Biochemist: The target is a DUF6894 family protein from an unclassified Methylobacterium: MSERFYFDLTNGLSTISDEVGVSAIDLDDAIRQAGEALAEMREDNELANDADQWMMIIRNASGKTVRVLPVIPRDPAAAMAS

The starting binder is an antibody Fv: VH: EVKLLESGPGLVQPSQTLSLTCTVSGFSVDNYAVSWVRQPPGKGLEWIAAIYPVGVAAYNSALKSRLSINRDTSKSQVFLKMNSLQTEDTAIYFCTRNDFDSDEFYWGPGTMVTVSS VL: DIQMTQSPPSLSASLGDKVTITCQASQDLEEIDAWYQQKPGKAPRQLIRYTSTLSLGTPSRFSGSGSGRDFSFSISNVASEDIASYYCLQDDLEGTFGAGTKLEIK

Predicted starting complex, target first:
């Protein structure tokens, strides 16, 4: 059974909310999808110059924050695995 | 195993700066937020601050002007600094890692800080 | 900032009673993050996460419910081991605890 997760972006001062979300099997799958979305944004030059100051907030369907990830991975293998 | 351990000065004088260290193991602070919570003797829990991945900090708004939270990922340490200490800052200070979607919760044993002349 | 108003500040109960503790948020929430139990001299223990989900190892006599601004925590069949202080927590990047409820057993 899948759940819906939302990927917001914040630098602690400003927040860009995800109103659409994605369907995922569980949190691990949502984290994997978040990593793919961030990788696509990098490939398309959609990240701002200060992207290293931003993090992604993963929220569940109830609106609770369930994971926080850096937008620029510090360890690409660890970021993808997590 | 995930573990957190606080260390600090024990006794400090009013107006001085508090420096606390949370040493963690079993996870990377690059991947998980670490929070500080305090408890004055005989009183309730008070959330103080957290540091998130990339170094984004959040602070209790009532304390924000006196607080600074930082980390050293290579040493697996999180640091809390509180300026202009007063006697009401006397408390046990805990560091925590809350997994927002986990059945597991992680608290250090806490470290007592007494602010007294 | 979100404020969490917890009541009552203390409770006295007999063994076997049902007790209820409430937290009221200053604004609408979908859920609160947790209810904690803290025994004297110990670090807090999470009993319930996300309003109503029992954490692993939490006895089934504990329960949570609520929505909007009003959240409740109940202990049915109170036991002597339940002597503790209880706290609600809301955490959305900045956390807020309720002021706590001290449970005593007669």
């Amino acid at each position: 059974m899948s759940e819906r997760f939302y990927f917001d972006l914040t630098n602690g001062l400003s927040t860009i909310s995800d109103e659409v979300g994605v369907s995922a099997i569980d949190l691990d799958d949502a984290i994997r999808q978040a990593g793919e979305a961030l990788a696509e944004m990098r490939e398309d030059n959609e990240l701002a110059n200060d992207a290293d100051q931003w993090m992604m907030i993963i929220r569940n369907a109830s609106g609770k924050t369930v994971r926080v990830l850096p937008v620029i991975p510090r360890d690409p293998a660890a970021a993808m695995a997590s | 195993e995930v573990k957190l351990l606080e260390s600090g000065p024990g006794l400090v004088q009013p107006s001085q700066t508090l420096s606390l260290t949370c040493t963690v193991s079993g996870f990377s602070v690059d991947n998980y937020a670490v929070s500080w919570v305090r408890q004055p003797p005989g009183k309730g829990l008070e959330w103080i601050a957290a540091i998130y991945p990339v170094g984004v900090a959040a602070y209790n708004s009532a304390l924000k002007s006196r607080l600074s939270i930082n980390r050293d990922t290579s040493k697996s340490q999180v640091f809390l600094k509180m300026n202009s200490l007063q006697t009401e800052d006397t408390a046990i200070y805990f560091c925590t890692r809350n997994d927002f979607d986990s059945d597991e919760f992680y608290w250090g044993p806490g470290t007592m800080v007494t602010v007294s002349s | 900032d979100i404020q969490m108003t917890q009541s009552p500040p203390s409770l006295s109960a007999s063994l076997g009673d049902k007790v209820t503790i409430t937290c009221q948020a200053s604004q609408d929430l979908e859920e609160i993050d947790a209810w904690y139990q803290q025994k004297p001299g110990k670090a807090p223990r999470q009993l319930i996460r996300y309003t109503s989900t029992l954490s692993l190892g939490t006895p089934s006599r504990f329960s949570g419910s609520g929505s909007g601004r009003d959240f409740s925590f109940s202990i049915s069949n109170v036991a002597s081991e339940d002597i503790a202080s209880y706290y609600c927590l809301q955490d959305d990047l900045e956390g807020t605890f309720g002021a706590g409820t001290k449970l005593e057993i007669k």

Which site are we looking at?

Structural biologist: It includes target strand residues Thr10, Met55, Ile57 and Val66 through Pro70, helical Asp52 and Gln53, and loop residues such as Asn11, Gly12, Ser62, Lys64, Thr65 and Arg74. Numbering is sequential along each chain, not by an antibody scheme. All structures and binding changes here are computed by a model, not measured.

Biochemist: What happens in the first round, with light-chain D91A in CDR-L3?

Structural biologist: The starting Fv has no reliable placement on the target, so Asp91 has no assignable partners. Predicted binding is reduced. The alanine variant cannot be placed either, leaving the cause unclear.

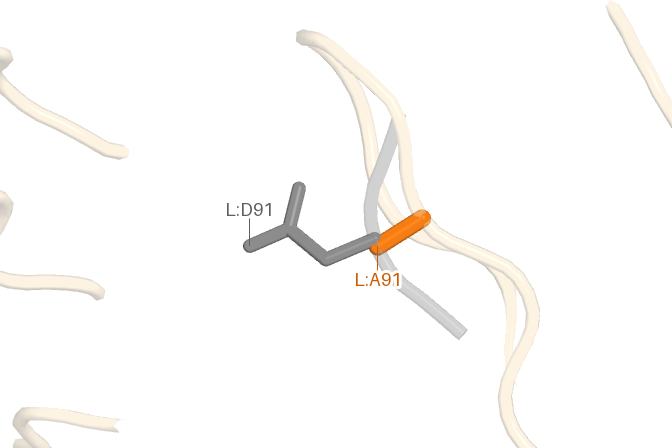
Light-chain D91A has no target residue near enough to draw; close-ups show old side chains in gray, new ones in orange and target residues in blue. The close-ups each come from a single predicted structure, whose polar contacts are dashed; the description keeps to bonds found in a majority of the models.

Biochemist: And heavy-chain V54T/F100E, in CDR-H2 and CDR-H3?

Structural biologist: Two hydrophobic residues with unknown partners become polar and acidic, respectively. The variant is less likely to bind, by the model. Its placement stays uncertain, and the two effects cannot be separated.

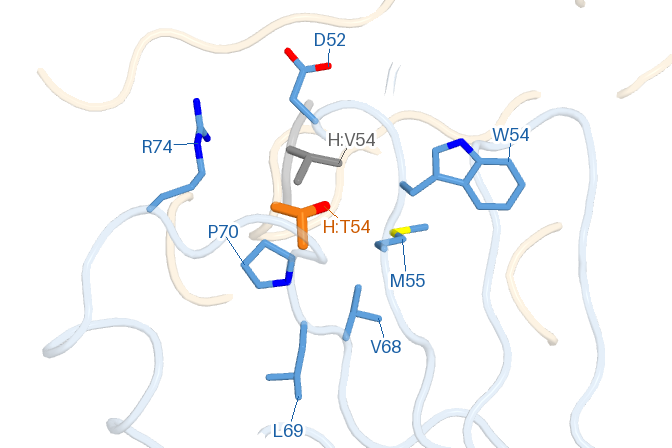
Heavy-chain V54T, with target residues including Trp54, Met55 and Pro70.

Biochemist: What about heavy-chain V54H with light-chain E31T?

Structural biologist: That puts an imidazole in CDR-H2 and removes a charge from CDR-L1, again without known contacts. Predicted binding is reduced, and no dependable interface emerges to explain why.

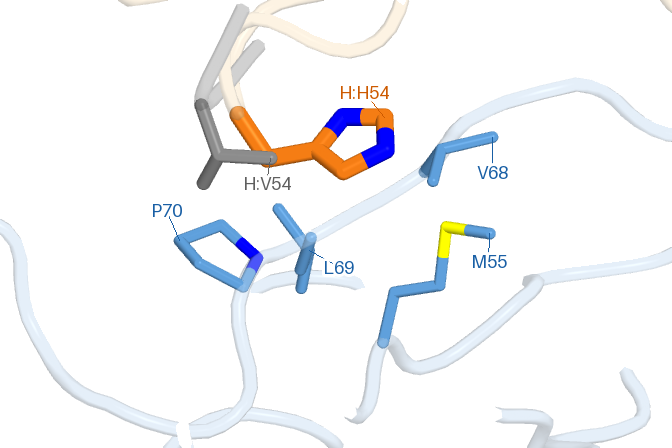
Heavy-chain V54H near target Met55, Val68, Leu69 and Pro70, with the old binder overlaid on the new pose.

Biochemist: How does light-chain Y50F/L93I fare?

Structural biologist: Tyr50 in CDR-L2 loses its hydroxyl and Leu93 in CDR-L3 changes its branching; neither has established partners. By the model, this Fv is less likely to bind. Its docking remains too doubtful to interpret.

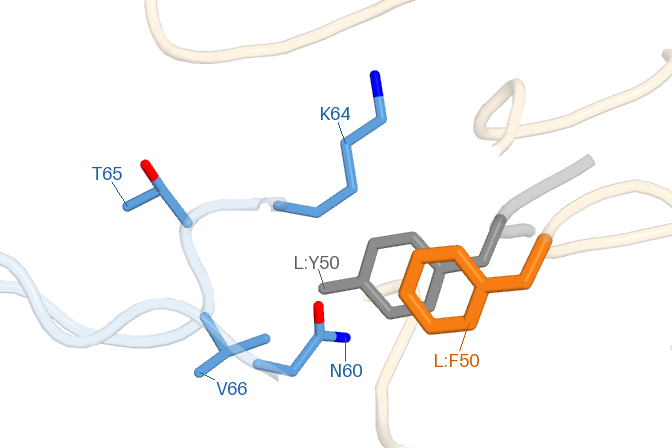
Light-chain Y50F, with target Asn60, Lys64, Thr65 and Val66.

Biochemist: And light-chain I32D?

Structural biologist: A carboxylate replaces a hydrophobic CDR-L1 side chain whose contacts are unknown. Predicted binding is reduced, with no trustworthy pose to supply a reason. The starting Fv remains the parent sequence.

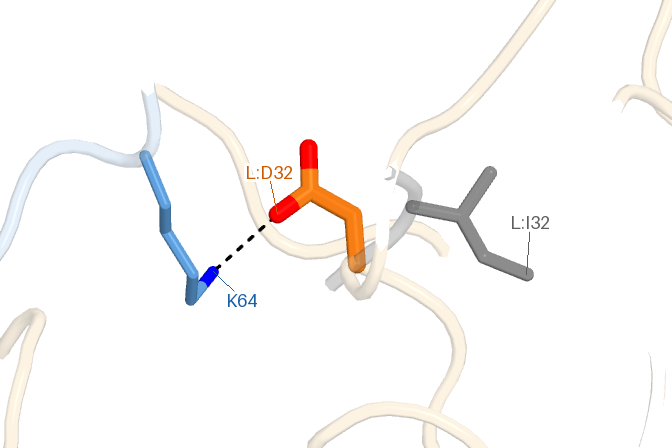
Light-chain I32D beside target Lys64.

Biochemist: What does heavy-chain P53I do?

Structural biologist: Pro53 lies in CDR-H2, also without assignable contacts. Predicted binding is improved, and this becomes the parent sequence. The Fv now has a credible pose, with Ile53 against target Met55, Val68, Leu69 and Pro70. A branched hydrocarbon plausibly suits that hydrophobic strand surface, although freeing the backbone from proline may also contribute.

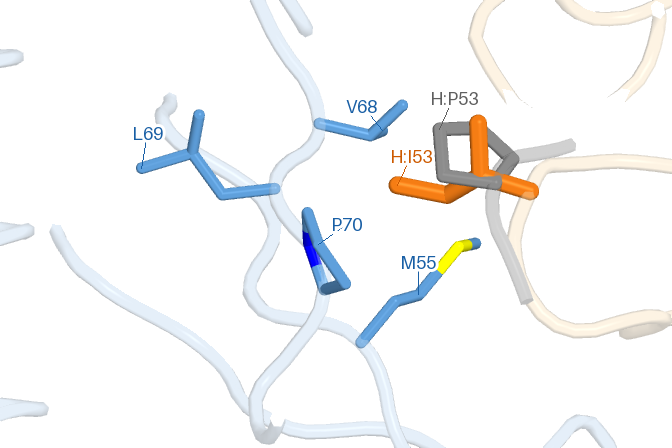
Heavy-chain P53I, with target Met55, Val68, Leu69 and Pro70.

Biochemist: What about light-chain Y50V?

Structural biologist: Tyr50 rests against target Lys64 in the parent sequence. With valine, the Fv is more likely to bind, by the model, and the edit is kept. Val50 makes no consistent contact, but the light-chain Asp91 backbone now hydrogen-bonds to Lys64. Light-chain Asp92 also touches that lysine and hydrogen-bonds to the target Thr65 backbone.

Meanwhile, light-chain Glu30 and Glu31 lose target Ser62, and heavy-chain Asp101 loses target Leu27. Removing the bulky ring may let CDR-L3 settle closer.

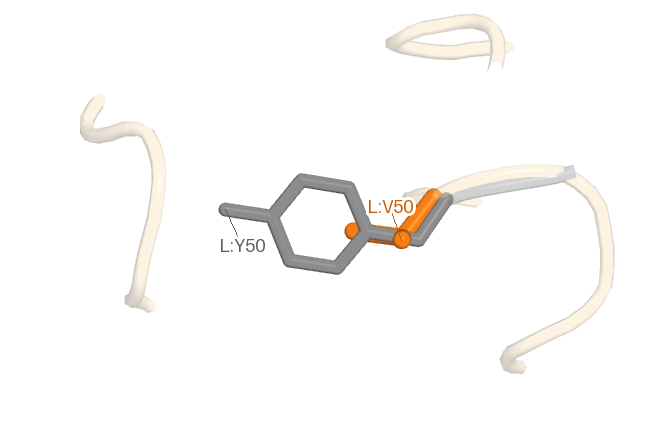
Light-chain Y50V, with the old binder overlaid on the new pose and no target residue near enough to draw.

Biochemist: And the round with heavy-chain A58F/F105V?

Structural biologist: Neither Ala58 in CDR-H2 nor Phe105 in CDR-H3 consistently touches the target. Predicted binding is greatly improved, and both edits enter the parent sequence. Phe58 lies against target Gly12 and Met55, while Val105 has no regular partner.

The pose shifts: light-chain Glu30 regains target Ser62, light-chain Asp92 leaves target Lys64, and heavy-chain Val54 leaves target Gln53 and Trp54. The new ring may extend the hydrophobic patch over the exposed glycine backbone, but neither edit can be credited alone.

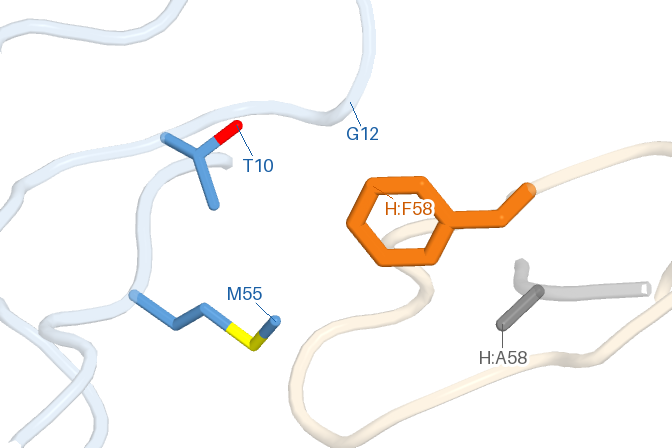
Heavy-chain A58F, with target Thr10, Gly12 and Met55.

Biochemist: What follows from light-chain L93T?

Structural biologist: Leu93 sits against target Ile57. With threonine, predicted binding is greatly reduced, and the model can no longer place the Fv reliably. A shorter, polar side chain probably covers that isoleucine poorly.

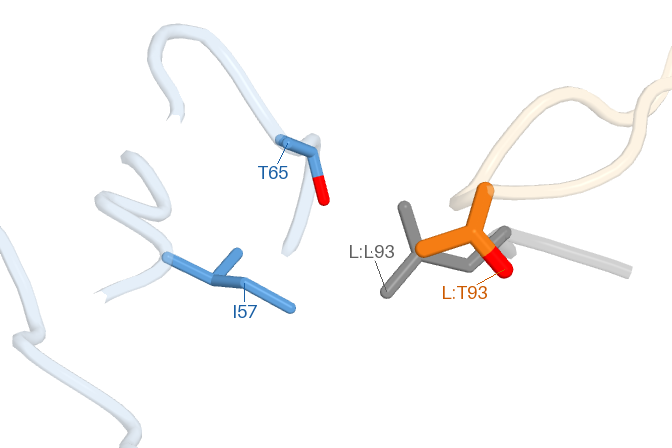
Light-chain L93T, with target Ile57 and Thr65.

Biochemist: And heavy-chain F100G?

Structural biologist: Phe100 lies along target Thr65, Val66, Arg67 and Val68. The variant is less likely to bind, by the model. Glycine holds none of those contacts, and light-chain Glu31 loses target Lys64. Heavy-chain Tyr52 and Val54 pick up target Val68 and Arg74, respectively, apparently too little to replace the ring's broad surface.

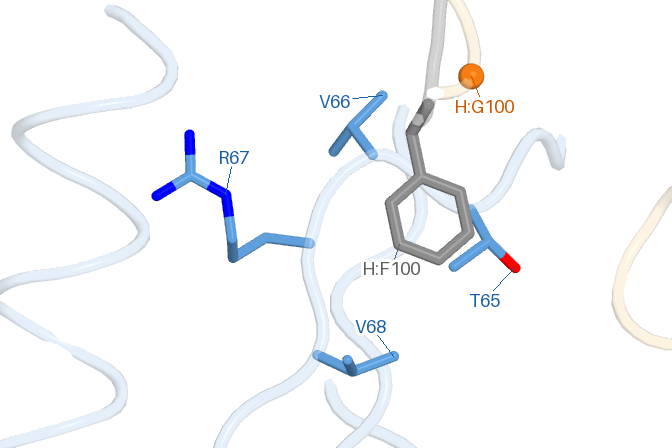
Heavy-chain F100G alongside target Thr65 through Val68.

Biochemist: How about light-chain D92Y?

Structural biologist: Asp92, in CDR-L3, only grazes target Thr65. Predicted binding is sharply reduced. Yet Tyr92 hydrogen-bonds to target Asp8 and meets Ile57 and Arg59, and gains elsewhere include a salt bridge from heavy-chain Asp101 to target Arg67.

However, heavy-chain Asp30 loses its salt bridge to target Arg74, and light-chain Glu31 leaves target Lys64. Accommodating the ring may disturb interactions worth more than those it adds.

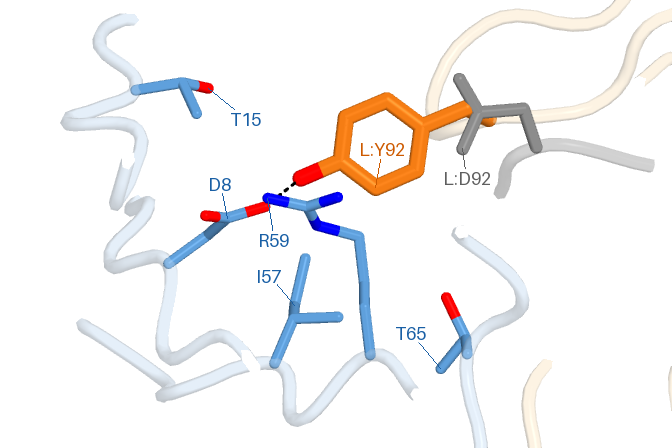
Light-chain D92Y, with target residues including Asp8, Ile57, Arg59 and Thr65.

Biochemist: What does light-chain E30D change?

Structural biologist: Glu30, in CDR-L1, touches target Ser62. Predicted binding is essentially unchanged, and the parent sequence stays. Aspartate keeps both the charge and the contact, suggesting that the extra methylene matters little.

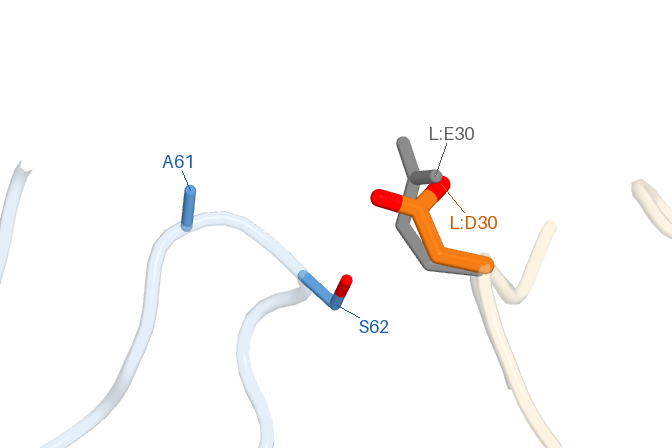
Light-chain E30D beside target Ala61 and Ser62.

Biochemist: And heavy-chain V54N?

Structural biologist: Val54 leans on target Pro70. By the model, the variant is much less likely to bind. Asn54 instead meets target Gln53, Trp54 and Met55, hydrogen-bonding to the Gln53 backbone, while heavy-chain Tyr52 and Asp101 gain target Val68 and Val66, respectively. The hydrogen bond may not repay stripping water from an amide and giving up the nonpolar contact.

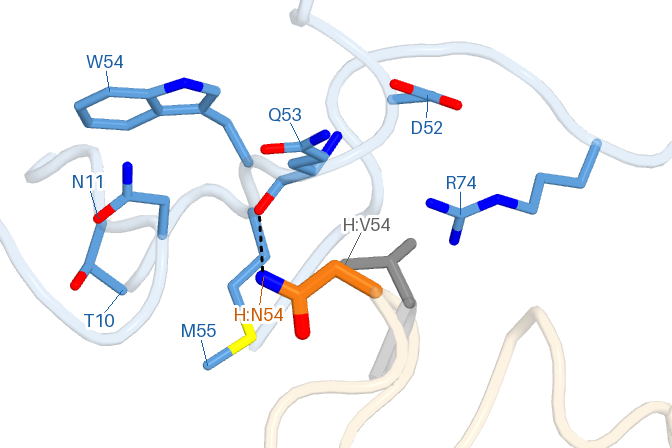
Heavy-chain V54N, with target residues including Gln53, Trp54 and Met55.

Biochemist: What about light-chain D33L?

Structural biologist: Asp33, in CDR-L1, forms a salt bridge with target Lys64. Predicted binding is greatly reduced. Leucine finds no lasting partner, and light-chain Glu30 and Glu31 lose their contacts. Light-chain Ile32 reaches target Gly63 and Lys64, and heavy-chain Asp101 pairs with target Arg67, but these gains probably cannot offset depriving the lysine of its countercharge.

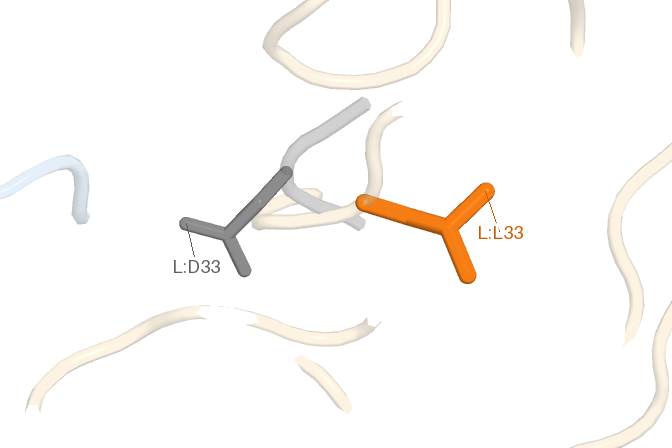
Light-chain D33L, with the old binder superimposed on the new pose and no target residue within drawing range.

Biochemist: How does the round with heavy-chain V56E/F100Y go?

Structural biologist: Val56, in CDR-H2, touches target Asn11 and Met55, while Phe100 spans target Thr65 through Val68. The Fv is far less likely to bind, by the model, and its pose becomes unreliable. A charge beside the methionine or a buried hydroxyl could be responsible; this pair cannot tell us which.

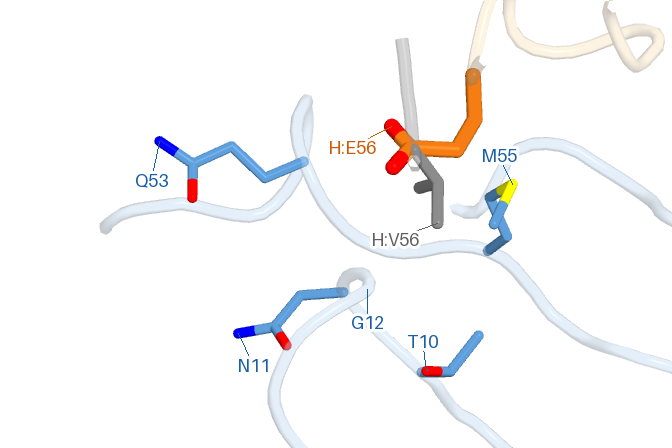
Heavy-chain V56E, with target residues including Asn11, Gly12 and Met55.

Biochemist: And heavy-chain V56P/F58M?

Structural biologist: Both old residues contact target Met55, with Val56 also on target Asn11 and Phe58 on target Gly12. Predicted binding is greatly reduced, and no dependable pose remains. Proline may distort CDR-H2, or flexible methionine may substitute poorly for a flat ring, but neither effect is isolated.

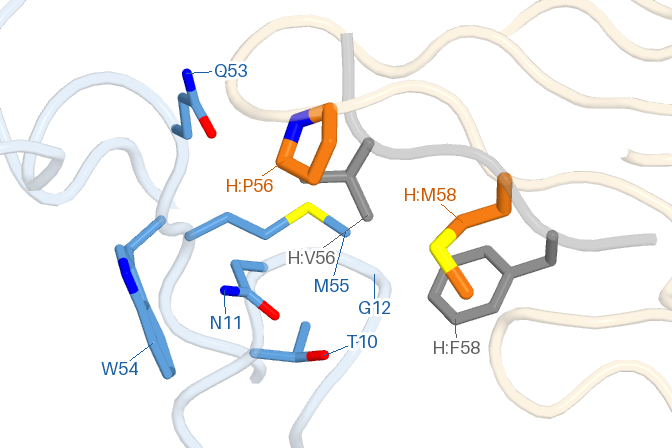
Heavy-chain V56P/F58M, with target residues including Asn11, Gly12 and Met55.

Biochemist: What happens with heavy-chain V54P?

Structural biologist: Val54 again starts against target Pro70. Predicted binding is sharply reduced. Pro54 meets target Gln53, Trp54 and Met55 instead. Heavy-chain Ile53 loses target Met55 and Val68, and the salt bridge from heavy-chain Asp30 to target Arg74 breaks. Like asparagine, proline gives up the Pro70 contact, and its constrained backbone may also displace its neighbor.

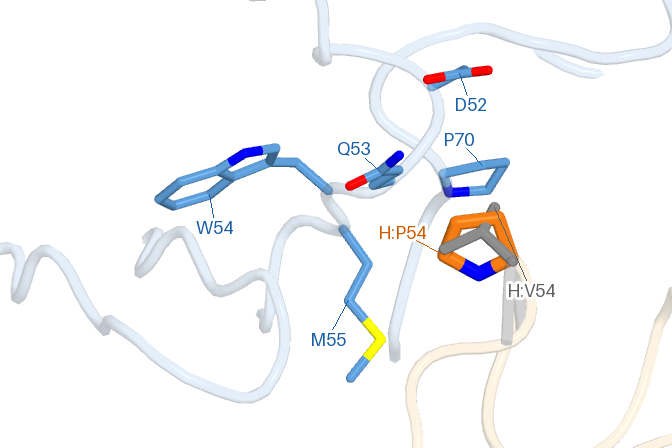
Heavy-chain V54P, with target Asp52 through Met55 and Pro70.

Biochemist: Which design is best overall?

Structural biologist: The one carrying heavy-chain P53I/A58F/F105V and light-chain Y50V. Its predicted binding is greatly improved over the start, with a confidently modelled interface. Its sequence is: VH: EVKLLESGPGLVQPSQTLSLTCTVSGFSVDNYAVSWVRQPPGKGLEWIAAIYIVGVAFYNSALKSRLSINRDTSKSQVFLKMNSLQTEDTAIYFCTRNDFDSDEVYWGPGTMVTVSS VL: DIQMTQSPPSLSASLGDKVTITCQASQDLEEIDAWYQQKPGKAPRQLIRVTSTLSLGTPSRFSGSGSGRDFSFSISNVASEDIASYYCLQDDLEGTFGAGTKLEIK

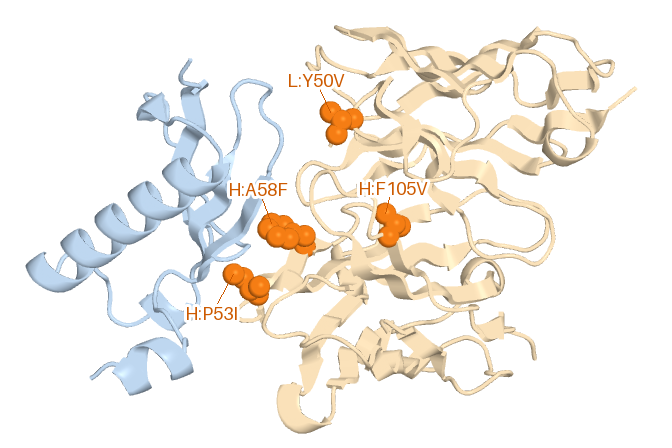
The whole final complex, with the target pale blue, the binder pale orange and side chains that differ from the start as orange spheres.

Biochemist: So what does this target want from a binder?

Structural biologist: The predictions favor hydrophobic cover for its strands. Heavy-chain Tyr52, Ile53, Val56 and Phe58 surround target Met55 with aromatic and branched side chains, while heavy-chain Ile53 and Val54 meet target Pro70. Heavy-chain Phe100 lays a ring along target Thr65 through Val68, and light-chain Leu93 covers target Ile57.

They also favor acidic partners for the basic loop residues: light-chain Asp33 for target Lys64, with light-chain Glu31 alongside, and heavy-chain Asp30 for target Arg74. On the light chain, either acid serves at position 30, and valine is preferred to tyrosine at 50.

They disfavor making the hydrophobic contacts smaller or polar, placing proline at heavy-chain 53 or 54, removing the charge at light-chain 33, or putting a bulky tyrosine at light-chain 92. Added contacts can accompany weaker predicted binding when established ones are lost.